Reading a minibinder interface one side chain at a time

A tryptophan sits near one end of this binding site, on a helix of an HTH cro/C1-type domain-containing protein. From there the site runs through leucines, isoleucines and charged residues to a pair of prolines and the end of the chain.

The target sequence is: MAHDPARGRRIRQAISQRKIRKVHALAAELNVSVAAVSRWQNGGHTSLESVSALARVLDVSLDWLLLGRGTIDWHRDSTISATELQWVLALRSRPATIRSRLLDLLEAIPPEQSLR

The starting design, an 83-residue minibinder, is: SAALRRELRAIEREGAEEIAYLDGLPDEAQIDRELDAYLANLTRRAPATWAAGGPAIRRTLIRILLSIVNQFLDLLVRVRRRR

All structures here are computed, so every effect on binding is a prediction rather than a measurement. Each step mutates the current lead, meaning the best binder so far, beginning with the starting design.

What do L39M and L73Y together do to affinity? They lower it sharply in the prediction. Leu39, on the binder's second helix, lies against target Arg101 and Leu102, while Leu73, on its third, meets target Trp87 and Leu91. The variant has no reliable modelled placement, and neither mutation can be blamed alone.

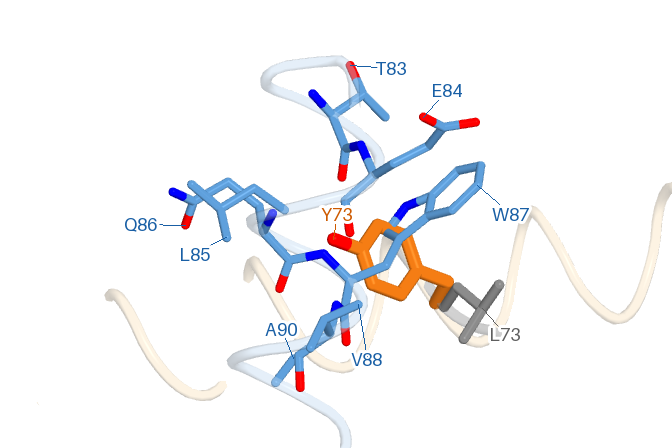
L73Y overlaid on the earlier pose near target Gln86, Trp87 and Ala90, with the old side chain gray, the new one orange and target residues blue. Each close-up shows one of several predicted models, with close polar atoms joined by dashes; the description keeps to bonds found in a majority of the models.

Is the binder better or worse after L42A? Far worse, by prediction. Leu42 on the second helix rests against target Leu105, and with alanine the binding pose becomes uncertain. A methyl group is probably too short to keep that hydrophobic contact.

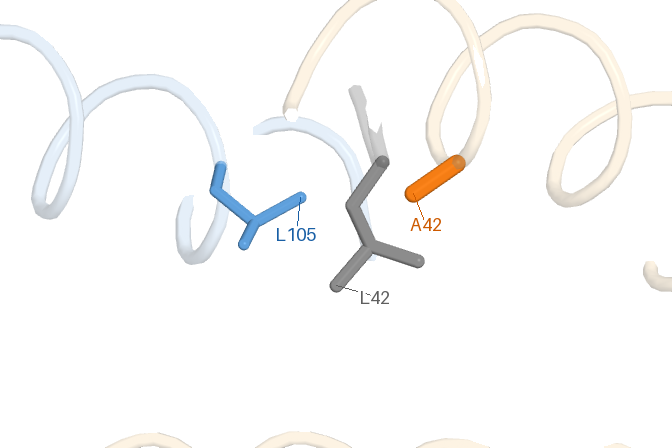
L42A beside target Leu105.

Does L73R give the target a stronger partner? No, a weaker one is predicted, with no dependable pose. Arginine likely puts a charge where binder Leu73 offered a nonpolar surface to target Trp87 and Leu91.

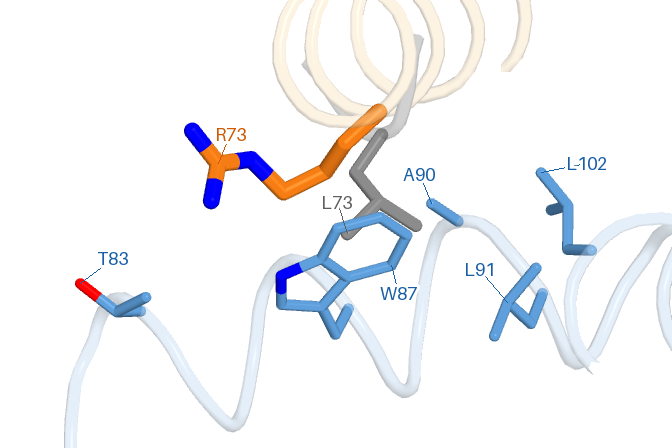
L73R among target Trp87, Ala90, Leu91 and Leu102.

What should we expect E28Y to do to binding? Probably weaken it. Glu28 on the binder's second helix forms a salt bridge with Arg94 in a target loop. The variant cannot be placed with confidence, but neutral tyrosine would forfeit that charge pairing.

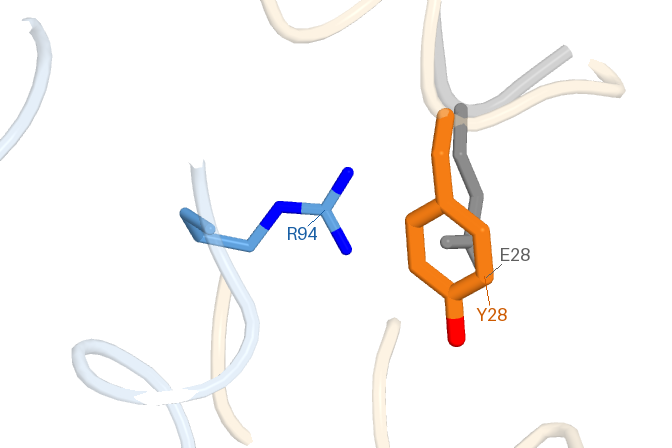
E28Y overlaid on the earlier pose beside target Arg94.

Which binds more strongly, V77D or the current lead? The lead, in the models. Val77 on the third helix nestles against target Gln86 and Trp87. The variant's pose is unclear, though aspartate would presumably pay to shed water there.

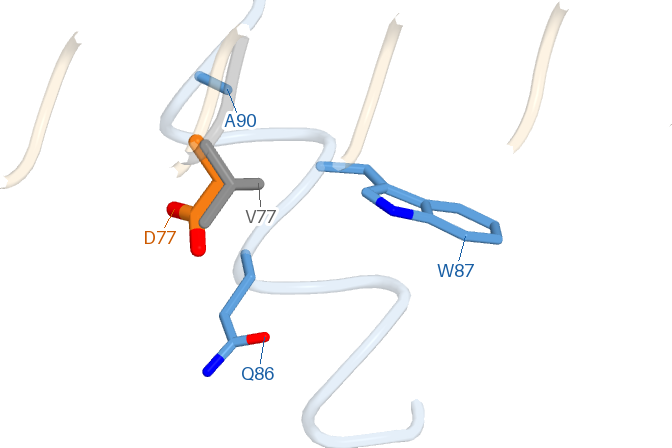
V77D near target Gln86, Trp87 and Ala90.

Is L39P enhancing, neutral or detrimental? Strongly detrimental to predicted affinity, and no convincing complex emerges. Proline probably both distorts the second helix and gives up leucine's reach toward target Arg101 and Leu102.

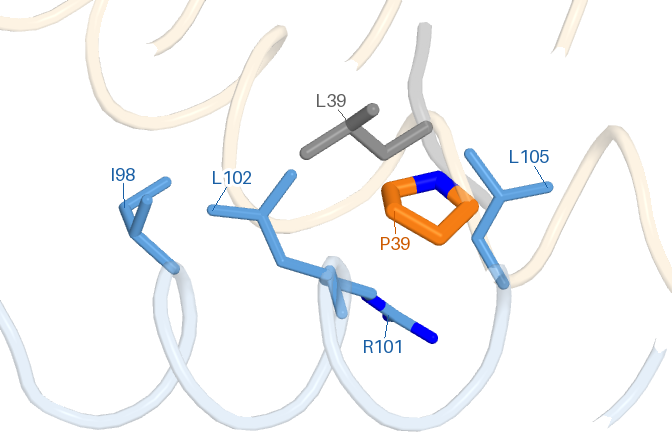
L39P overlaid on the earlier pose near target Ile98, Arg101, Leu102 and Leu105.

What happens to affinity with W50R and V77R? Computed affinity falls steeply. Binder Trp50, on the second helix, lies against target Pro110 and Leu115, and binder Val77 meets Gln86 and Trp87 at the site's opposite end. Both contacts may suffer from added charge, but the pose is uncertain and the effects cannot be separated.

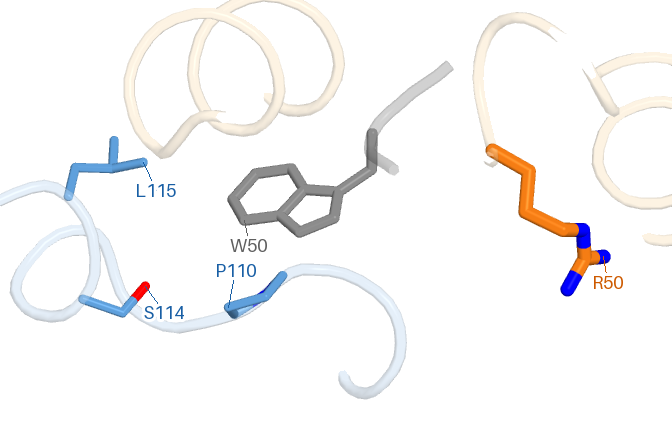
W50R overlaid on the earlier pose near target Pro110, Ser114 and Leu115.

Does the binder fare better or worse with I62P and L73E? It is predicted to bind far worse, without a settled pose. Ile62 on the third helix touches target Ile109 and Leu115. Proline could disrupt that helix, while glutamate would bring charge to target Trp87 and Leu91. Either or both could be responsible.

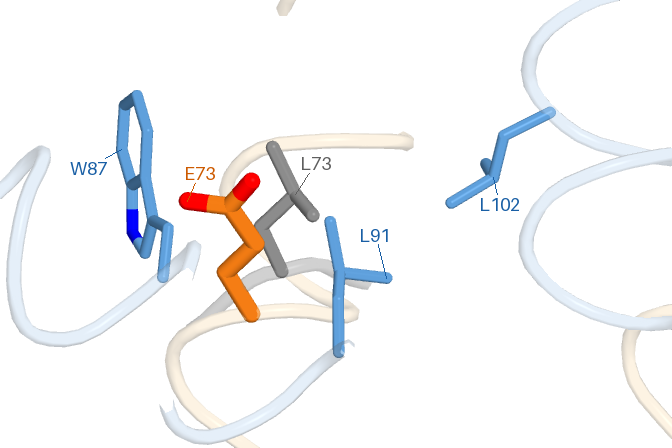
L73E overlaid on the earlier pose near target Trp87, Leu91 and Leu102.

Does A40G make a stronger partner? No, an equivalent one in the prediction. Ala40 on the second helix leans on target Arg101, which glycine only grazes. That contact seems to matter little, and the lead keeps alanine.

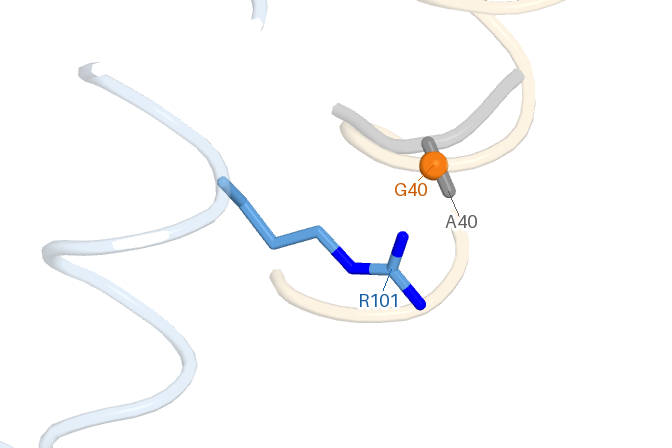
A40G beside target Arg101.

What would L73K be expected to do to binding strength? Probably reduce it. As with arginine, no trustworthy pose results. Lysine's charged tip seems a poor replacement for leucine against target Trp87 and Leu91.

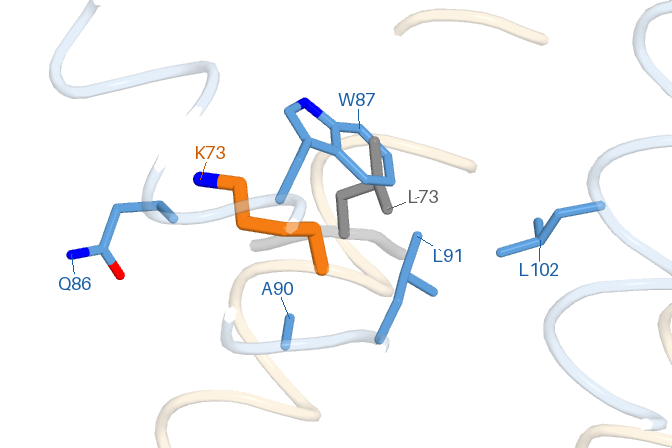
L73K among target Trp87, Ala90, Leu91 and Leu102.

How does D36W rank against the current lead? The lead, still the starting design, is predicted to bind far more strongly. Asp36 on the second helix makes a salt bridge with target Arg101. Tryptophan leaves the pose unresolved, perhaps because its large ring crowds the target helix.

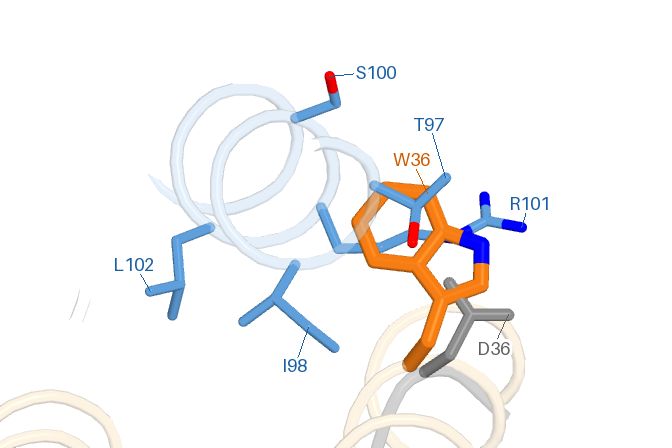
D36W overlaid on the earlier pose near target Thr97, Ile98 and Arg101.

Does D36A help, hurt or leave affinity alone? It helps in the prediction, and this variant becomes the current lead. The salt bridge goes, alanine only brushes target Ile98 and Arg101, and binder Ala40 also loses its packing against Arg101. These contacts do not explain the gain, though the contrast with tryptophan suggests that a small side chain suits this position.

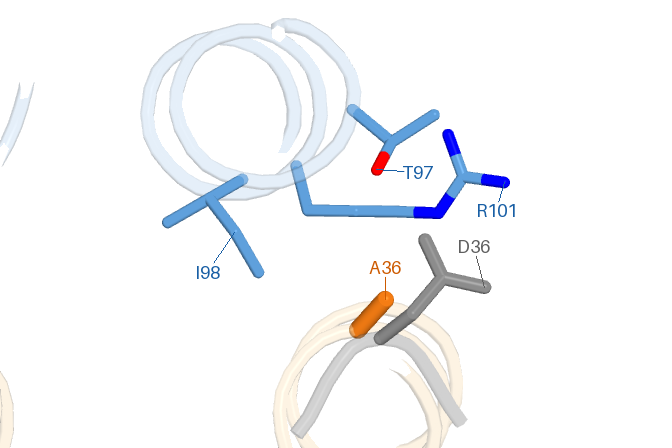
D36A near target Thr97, Ile98 and Arg101.

What does I62R do to affinity? It raises the predicted affinity and joins D36A in the lead. In the D36A design, binder Ile62 makes only glancing contact with target Pro110. Arginine reaches target Ile109, Pro111 and Glu112, forming a salt bridge with the glutamate and a hydrogen bond to the Pro110 backbone. Its long stem and polar tip plausibly suit this mixed surface. Meanwhile, binder Val69 shifts from target Leu102 to Leu105 and Leu106.

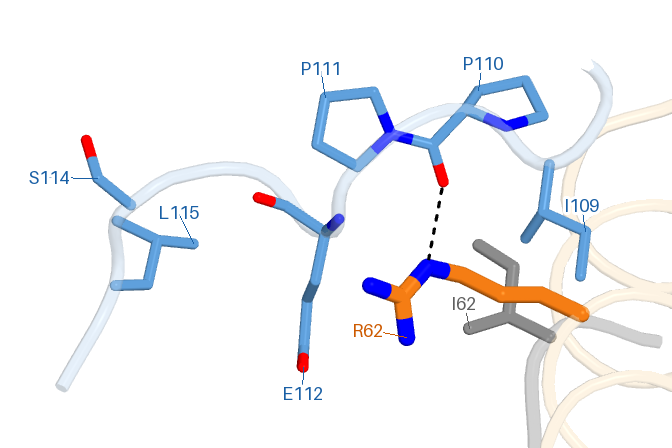
I62R near target Ile109, Pro110, Pro111 and Glu112.

Is binding better or worse after T43R? Far worse, as modelled. Thr43 on the second helix fits against target Asp104 and Leu105. The variant has no clear placement, and arginine may simply be too large here, despite the nearby negative charge.

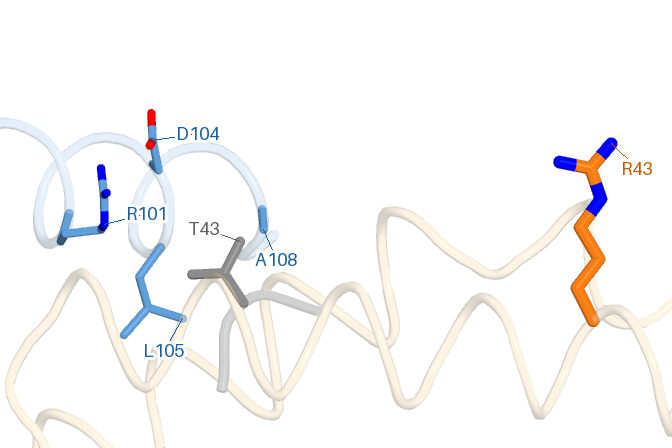
T43R overlaid on the earlier pose near target Arg101, Asp104, Leu105 and Ala108.

Do P47R and R80L give the target a stronger partner? Yes, a stronger one is predicted, and both are carried forward. On the second helix, Pro47 has no steady target contact, and arginine just skims target Asp104 and Ala108. On the third, Leu80 meets target Leu89 and Ala90, as Arg80 did.

Elsewhere, binder Thr43 gains a hydrogen bond to the backbone of target Leu105, and binder Trp50 picks up target Ala108 and Pro111. The binder's Leu39 and Arg62 lose packing against target Leu102 and Glu112, respectively. Removing proline may steady the helix, and leucine may better match its nonpolar neighbors, but neither mutation is tested alone.

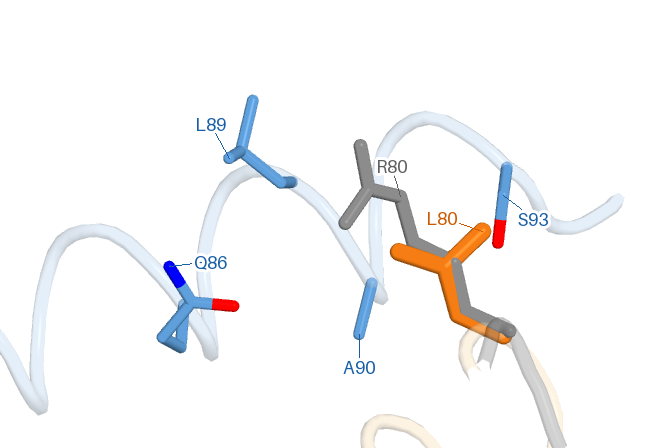
R80L near target Gln86, Leu89, Ala90 and Ser93.

What is the expected effect of L42D on binding? Probably a weakening, so Leu42 stays. Aspartate hardly reaches target Leu105. Binder Thr43 loses its hydrogen bond and its contact with target Asp104, and gains elsewhere, such as binder Trp50 meeting target Leu115, apparently fail to compensate. As with alanine, the likely cost is lost hydrophobic packing.

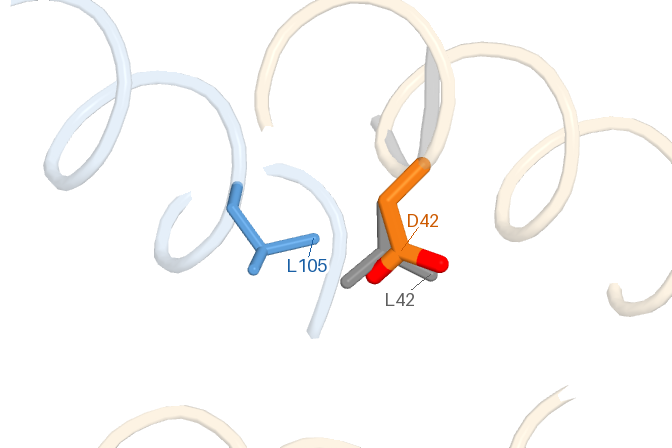
L42D beside target Leu105.

Which holds the target more tightly, N70R or the current lead? Neither, since they look equivalent in the models. Asn70 on the third helix scarcely meets target Trp87, whereas arginine lies against it. The added contact brings no evident benefit, so asparagine stays.

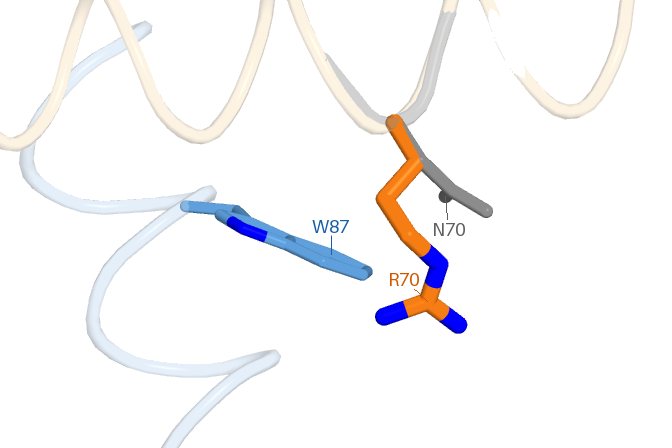
N70R beside target Trp87.

Is L35F enhancing, neutral or detrimental? Neutral for predicted affinity, leaving the lead unchanged. Both leucine and phenylalanine reach from the second helix to target Ile98, suggesting that either hydrophobic shape will serve.

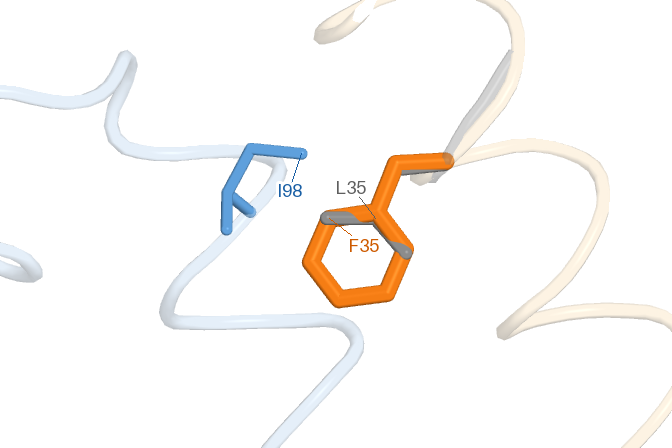
L35F beside target Ile98.

The best design overall carries D36A, P47R, I62R and R80L. It is predicted to bind far better than the starting design, and its interface is modelled with confidence.

Its sequence is: SAALRRELRAIEREGAEEIAYLDGLPDEAQIDRELAAYLANLTRRARATWAAGGPAIRRTLRRILLSIVNQFLDLLVRVLRRR

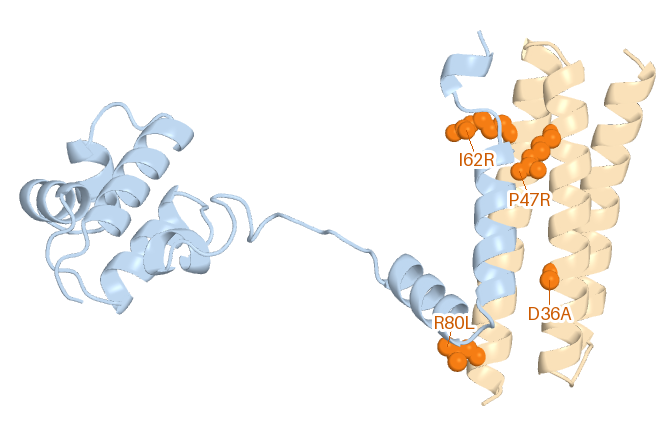
The whole final complex, with the target pale blue, the binder pale orange and the side chains of D36A, P47R, I62R and R80L as orange spheres.

So what does this target want from a binder? The predictions favor a largely hydrophobic face spread over two helices. The clearest cases are binder Leu42 against target Leu105, binder Leu73 against target Trp87 and Leu91, and binder Val77 against target Gln86 and Trp87. The binder's Leu39, Trp50 and Leu80 extend that face, although their individual contributions are less certain, and position 35 accepts leucine or phenylalanine.

Around that face, the predictions favor well-placed polar groups: binder Glu28 paired with target Arg94, and binder Arg62 reaching the backbone of target Pro110. Compact side chains do best at binder positions 36 and 43, with alanine at the first and threonine at the second. Arg47 and Leu80 are supported only as a pair.

The models argue against charge at binder positions 42, 73 and 77, shrinking Leu42, adding bulk at 36 or 43, and introducing proline into the contact helices. They also caution against judging a contact by its appearance, since predicted binding improves when the salt bridge to target Arg101 gives way to alanine and holds steady when Arg70 adds packing against target Trp87.